# Side-chain changes in a minibinder against an exonuclease domain-containing protein

The target was an exonuclease domain-containing protein.

Target sequence: MLGKVMNFNRIVCFDLEMCCWNDGRDPKTGEIIEIGLAELDLDTGEIVRRTQHYVKPEHDEISEFCTELTGIKPQVIHKNGKPLAEILRSMESKFGGKHKIYAAWGHDDRILHAECAAKGLKVPFTEYINLAMIFRLQRHVKKKRCGQRAAMEIAGLEWEGRQHSGYVDAYNLARLTRTLFCDSDTQEKHK

Starting binder sequence: MNYKSRAYSKLKKKYGKNMDPDKFWEMFKKGLKNVDDDEIEAFADIDDDDDDEIARMYRLMLR

Folding the sequences together gives this model.
Amino acid sequence: MLGKVMNFNRIVCFDLEMCCWNDGRDPKTGEIIEIGLAELDLDTGEIVRRTQHYVKPEHDEISEFCTELTGIKPQVIHKNGKPLAEILRSMESKFGGKHKIYAAWGHDDRILHAECAAKGLKVPFTEYINLAMIFRLQRHVKKKRCGQRAAMEIAGLEWEGRQHSGYVDAYNLARLTRTLFCDSDTQEKHK
Amino acid sequence: MNYKSRAYSKLKKKYGKNMDPDKFWEMFKKGLKNVDDDEIEAFADIDDDDDDEIARMYRLMLR
Repeated sequence: MLGKVMNFNRIVCFDLEMCCWNDGRDPKTGEIIEIGLAELDLDTGEIVRRTQHYVKPEHDEISEFCTELTGIKPQVIHKNGKPLAEILRSMESKFGGKHKIYAAWGHDDRILHAECAAKGLKVPFTEYINLAMIFRLQRHVKKKRCGQRAAMEIAGLEWEGRQHSGYVDAYNLARLTRTLFCDSDTQEKHK
Repeated sequence: MNYKSRAYSKLKKKYGKNMDPDKFWEMFKKGLKNVDDDEIEAFADIDDDDDDEIARMYRLMLR
């Protein structure tokens, strides 16, 4: 047998940025333009791998509104963007794809799944965790509103990084995830 | 992270349908200065039909 087994000691945290507009269009319909990833080893607490991908949209243009909200300029996408299909293959080869558990804050999995379906592509993972739900359940958060930054404050973590990007957001998400699944000795070691 | 876009969409859907998009965007940008980013991020993920919470955020952004 040559198949790989699901690795329950790793979580790949990710974050997406998409094209968006100020004209009332549903922001969930915009093509993905950035994917940030950070892989956490649950046994050691180490963030063992981090990457950032700029994605070249096939149909959408990068509006001024989108740049103002995301900080992502059309020139960056033109210079560094790659087709989504290439990035998905890279994610599978470098992060393990279908043999790793992927996680994000909320339902970025649905956004990725919808764009993959529209383009005849496959999502690189089969197991997904909505960390917002897990955090709220584990910490008994009763507030109606709990975003990732509020969750980090509750966990006693300060945000690291001076720029809001998928790369920085995925890294901080992995730090938050460490507080959910690693033991207290491991968490303290990485504080 | 695209939470500001999600927050904008919720407010635009309820309060901005008949307003010039650029004027509504400028109002939103000004309003971001009135509300902490963590509140905006949390708001971005509420249910789209939570009219009371959407109205509350709109009032905070207009103060």

All structures and effects on binding came from a predictive model, and none was measured.

## The binder's helical faces

Design 1 combined Arg6→Trp in helix 1 of the binder with Ala42→Ser in helix 3. The starting binder could not be placed reliably on the target, so neither old residue had known partners. The pair was predicted to impair binding and was dropped. The new placement was also uncertain, leaving no contacts to explain the result.

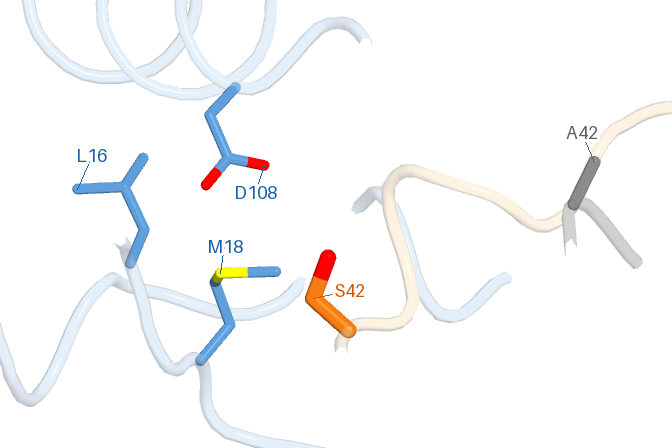
Ala42→Ser near target Leu16, Met18 and Asp108, with the old binder laid onto the new pose, the old side chain gray, the new one orange and target residues blue. These views use one predicted model apiece and draw its polar contacts as dashes; the discussion ignores those that don't recur across predictions.

Design 2 made Trp25→Thr in helix 2 and Arg56→Ala in helix 4, shortening large side chains whose contacts were unknown. It ranked worse than the start. No dependable binding mode emerged, so the cause remained open.

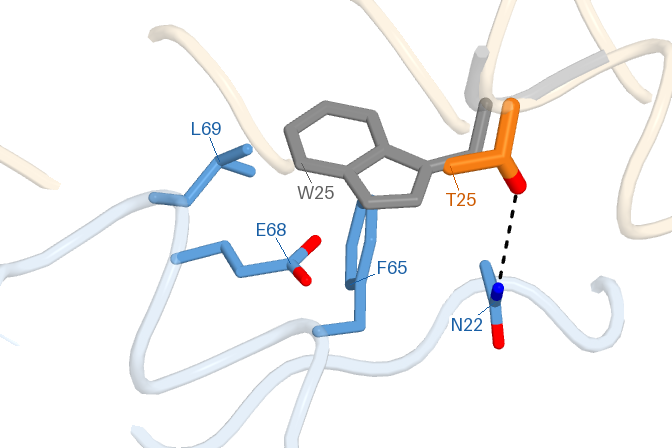
Trp25→Thr with target Asn22, Phe65, Glu68 and Leu69.

In design 3, Tyr8→Trp enlarged an aromatic residue in helix 1, while Trp25→Glu replaced another with an acid. Neither had established partners. The modelled interaction got weaker, and the complex was again too uncertain to show why.

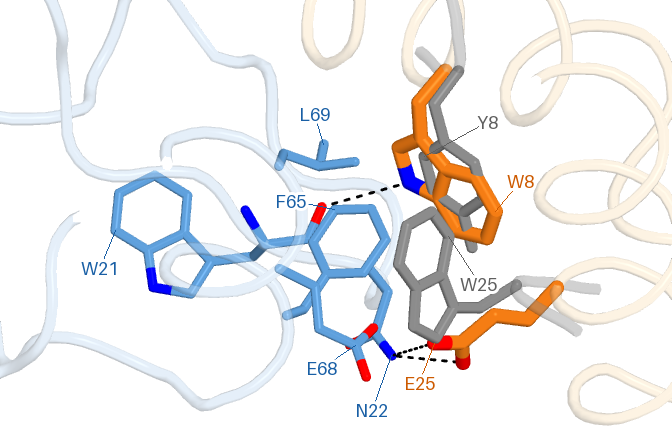
Trp25→Glu and Tyr8→Trp with target Trp21, Asn22, Phe65, Glu68 and Leu69.

Design 4 paired Arg6→His with Asp50→Glu, in the loop after helix 3, again with no known contacts to lose. The combination was computed to be unfavorable. Its position on the target stayed unresolved, and the starting sequence remained the running best.

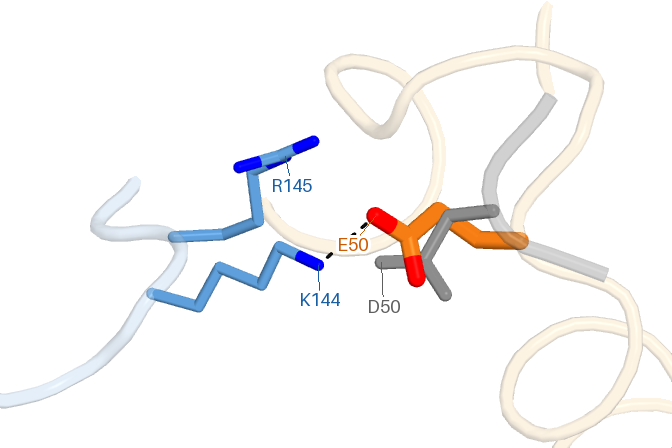
Asp50→Glu with target Lys144 and Arg145.

Design 5 carried only Asp38→Ser, removing a charge from helix 3 at a site with no assigned contacts. It ranked far better and became the running best. The binder now took a well-defined position, although Ser38 itself made no consistent contact with the target. Direct contacts therefore did not explain the gain. One possibility is that the aspartate had been repelled by the target's nearby Glu153, whereas a small neutral residue was tolerated.

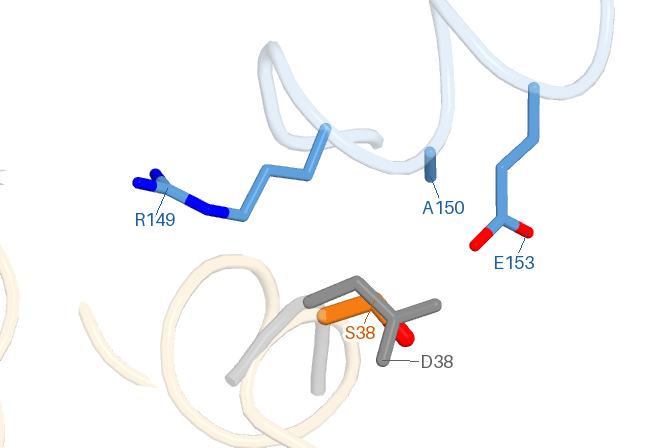
Asp38→Ser with target Arg149, Ala150 and Glu153.

## The target loops around Asn22 and Arg145

Design 6 introduced Lys12→Phe in helix 1 and Asp47→Pro in the loop after helix 3. Lys12 had only grazed target Asn22, and Asp47 had no lasting partner. The changes were predicted to improve binding, and both entered the running best. Phe12 lay against target Asp23 and Gly24, while Pro47 brushed target Arg145. A backbone hydrogen bond from binder Met1 also switched from target Asp15 to Asp108. A flat ring may suit the exposed backbone around a glycine, and proline may stiffen a loop, but their contributions could not be separated.

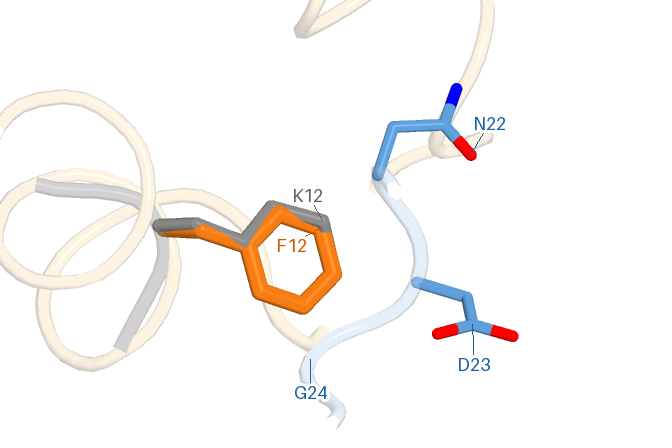
Lys12→Phe with target Asn22, Asp23 and Gly24.

Design 7, Ile46→Val, trimmed a loop residue that rested against target Arg145. The modelled interaction was essentially unchanged, and isoleucine was retained. Valine kept the same contact, suggesting that the extra methyl group added little.

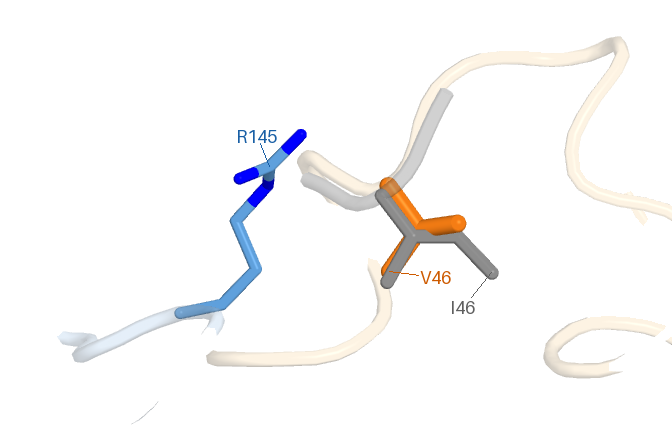
Ile46→Val with target Arg145.

## Contacts at the binder's N-terminus and helix 3

Design 8 combined Asn2→Lys in the N-terminal loop with Glu41→Ser in helix 3. Asn2 had hydrogen-bonded to the backbone of target Leu69. Glu41 had lain along target Gly147, Gln148 and Arg149, hydrogen-bonding to the backbone of the latter two and forming a salt bridge with Arg149. The design was far inferior by the score and was discarded.

Lys2 formed salt bridges with target Asp15 and Asp108, bonded to the Leu16 backbone and touched Met18. However, binder Met1 lost its own backbone bond to Leu16 and its packing against target Met18 and Lys28. Ser41 kept only packing with Arg149, although binder Ser38 gained a hydrogen bond to target Glu153. The lysine appeared to displace its neighbor, while serine seemed too short to replace glutamate. Either loss could have outweighed the new ion pairs.

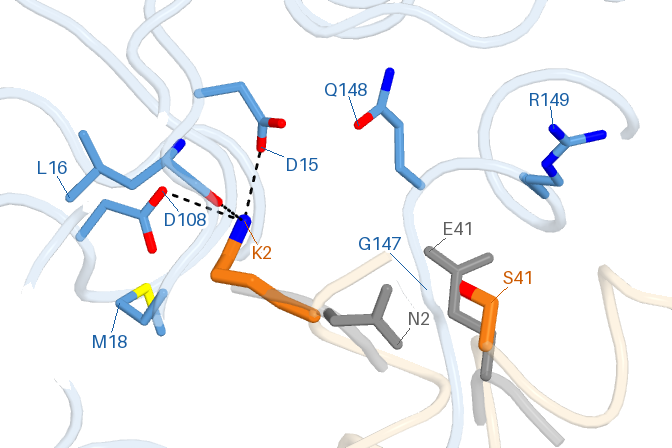
Asn2→Lys and Glu41→Ser with target Asp15, Leu16, Met18, Asp108 and Gly147 to Arg149.

Design 9 made Ala42→Arg, where alanine had only marginal contact with target Arg145. It ranked about level with the running best and was not adopted. Arginine likewise just skimmed Arg145, and the salt bridges from binder Glu41 to target Arg149 and from binder Asp50 to target Lys144 disappeared. Those bridges may have contributed little, as is common for ion pairs exposed to water.

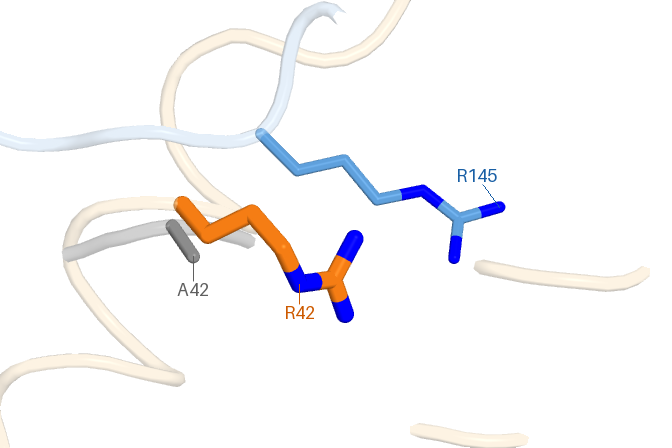
Ala42→Arg with target Arg145.

In design 10, Asn2→Asp altered the residue bonded to the backbone of target Leu69, and Phe12→Leu removed the ring lying on target Asp23 and Gly24. The modelled interaction got much weaker, so neither was kept. Asp2 touched Leu69 and made a backbone hydrogen bond to target Glu17, but brought its negative charge close to that acid. Leu12 scarcely reached target Asn22, Asp23 and Gly24. Charge repulsion, loss of the amide hydrogen-bond donor and poorer packing were all plausible causes.

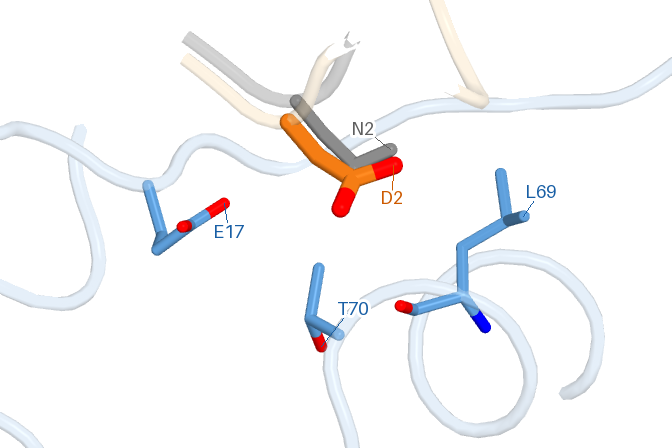
Asn2→Asp with target Glu17, Leu69 and Thr70.

Design 11 changed neighbors where helix 3 met the following loop, with Asp45→Lys and Ile46→Phe. Both had engaged target Arg145, Asp45 through a backbone hydrogen bond and Ile46 through packing. The pair was computed to be strongly unfavorable and was set aside. Phe46 still lay against Arg145, but Lys45 now met target Trp105. Distant contacts shifted too: the binder's N-terminus exchanged partners, its Tyr3 left target Arg149, and its Pro21 lost a backbone bond to target Asn22. Added positive charge beside a basic loop, extra bulk, or both may have moved the whole binder.

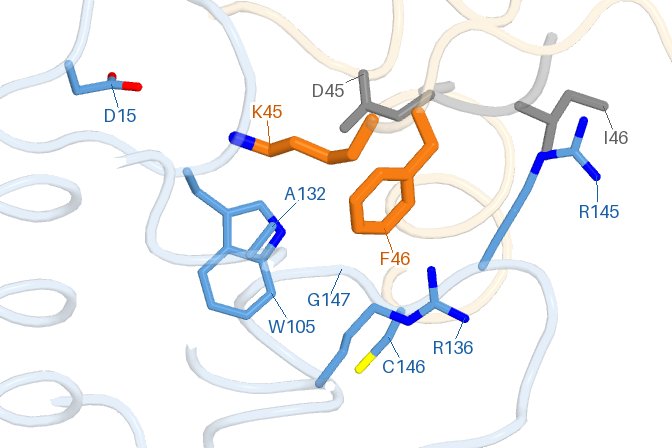
Ile46→Phe and Asp45→Lys near target Trp105, Arg136 and Arg145, with the old binder laid onto the new pose.

Design 12 paired Met1→Glu with Asp50→Asn. Met1 had nestled against target Met18, Pro27 and Lys28, with its backbone bonded to Leu16 and Asp108. Asp50 had formed a salt bridge with target Lys144. The changes were predicted to impair binding, and the running best stood. Glu1 kept the Leu16 bond and gained one to target Asp15, but lost the packing and sat near the like charge of Asp108. Asn50 had no stable partner, and binder Glu41 lost its salt bridge. Since design 9 had shed the same bridges without evident cost, position 1 was the likelier cause, though it was not changed alone.

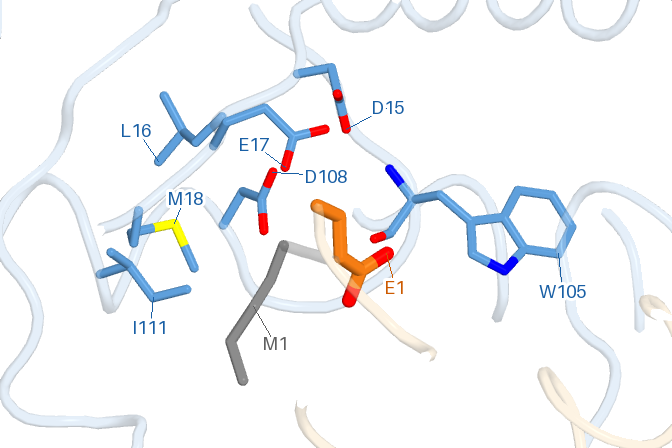
Met1→Glu with target Asp15, Leu16, Glu17, Met18 and Asp108.

## The target's Lys143–Arg149 stretch and Phe65 helix

Design 13 brought together Ser9→Asn in helix 1 and Ala42→Asp. Ser9 had rested on target Pro27, and Ala42 had lightly touched target Arg145. The modelled interaction got stronger, making this the running best. Asn9 kept the Pro27 contact. Asp42 formed a salt bridge with target Lys143, fitted against Arg145 and Cys146, and hydrogen-bonded to the Gly147 backbone. Binder Ser38 also settled against target Arg149. An acid seemed to complement this basic stretch in a way that alanine and arginine had not, although a contribution from Asn9 could not be excluded.

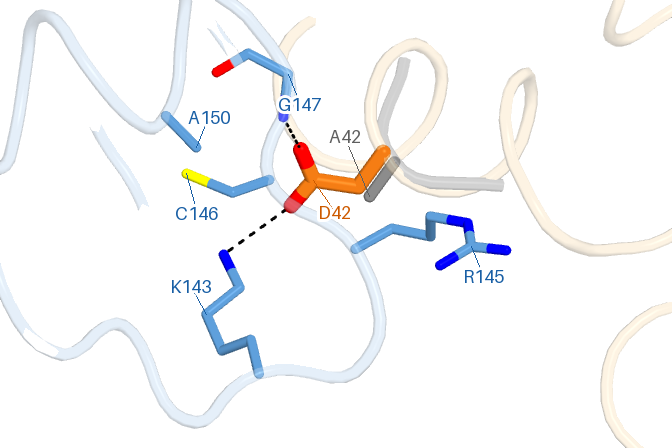
Ala42→Asp with target Lys143, Arg145, Cys146 and Gly147.

Design 14 made the conservative changes Glu41→Gln and Ile46→Leu. Glu41 had held target Gly147 to Arg149 through packing, hydrogen bonds and a salt bridge, while Ile46 had leaned on target Arg145. The design ranked worse and was not carried forward. Gln41 preserved the packing and hydrogen bonds but lacked the salt bridge, and Leu46 touched target Lys144 as well as Arg145. Binder Met1 and Tyr3 lost contact with target Lys28 and Arg149, respectively. Given design 9, the missing bridge alone was an incomplete explanation. Weaker hydrogen bonding by a neutral amide, or a shift caused by leucine, may have mattered.

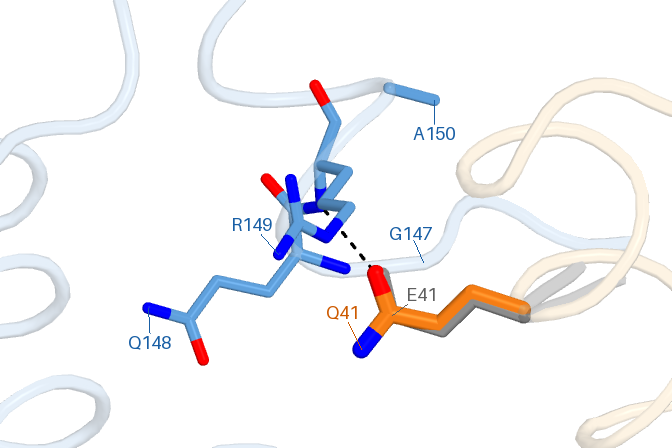
Glu41→Gln with target Gly147, Gln148, Arg149 and Ala150.

Design 15, Trp25→Phe, reduced a helix 2 side chain that covered target Phe65, Glu68 and Leu69 and hydrogen-bonded to Glu68. Predicted binding hardly moved, and tryptophan stayed. Phenylalanine covered the same residues without the hydrogen bond, suggesting that aromatic packing was the more useful feature here.

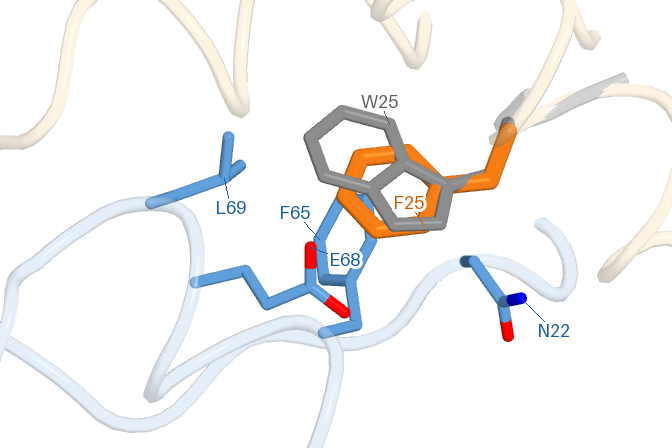
Trp25→Phe with target Asn22, Phe65, Glu68 and Leu69.

Design 16 combined Glu41→Leu, at the residue bonded to target Gln148 and Arg149, with Ile46→Glu, at the one resting on target Arg145. It was inferior by the score and was rejected. Leu41 only brushed Arg149, and Glu46 made little contact with Arg145 despite their opposite charges. Binder Met1 and Lys4 lost hydrogen bonds to target Asp108 and His164, respectively, and binder Tyr3 left Arg149. Leucine's side chain cannot accept hydrogen bonds, and glutamate probably packed less well than isoleucine, so both changes may have contributed.

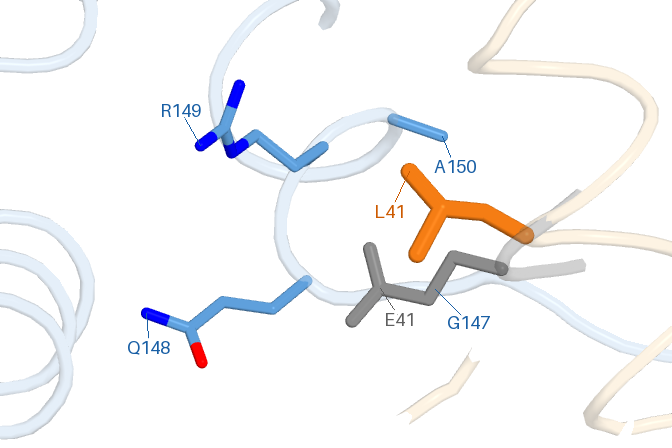
Glu41→Leu with target Gly147, Gln148, Arg149 and Ala150.

## The interface as a whole

Design 13 was the best overall, ranking far better than the start and giving a confidently predicted interface. It carried Ser9→Asn, Lys12→Phe, Asp38→Ser, Ala42→Asp and Asp47→Pro.

Final binder sequence: MNYKSRAYNKLFKKYGKNMDPDKFWEMFKKGLKNVDDSEIEDFADIPDDDDDEIARMYRLMLR

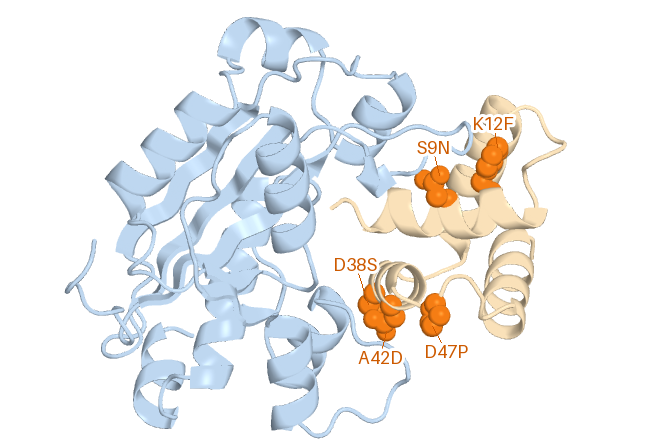
The final complex, with the target pale blue, the binder pale orange and the side chains that differ from the start as orange spheres.

Along the target's basic Lys143–Arg149 stretch, the predictions favored acids at binder positions 41 and 42, where they reached both backbone and charged side chains. They also favored isoleucine or valine at 46, against target Arg145. Acidity was not useful everywhere: replacing aspartate with neutral serine at 38, near target Glu153, gave the only large predicted gain.

Elsewhere, the favored binder had an aromatic ring at 12 against target Asp23 and Gly24, and tryptophan or phenylalanine at 25 over target Phe65 and Leu69. At its N-terminus, methionine packed against target Met18 while bonding to the Leu16 backbone, and a neutral asparagine at 2 bonded to the Leu69 backbone.

The features to avoid were less certain, because they arose in paired changes. The predictions disfavored designs with an acid at 1, either charge at 2, leucine at 12, a non-aromatic residue at 25, loss of glutamate at 41, or lysine at 45 beside a bulky residue at 46. Overall, they favored new charge pairs when existing packing and backbone hydrogen bonds were preserved.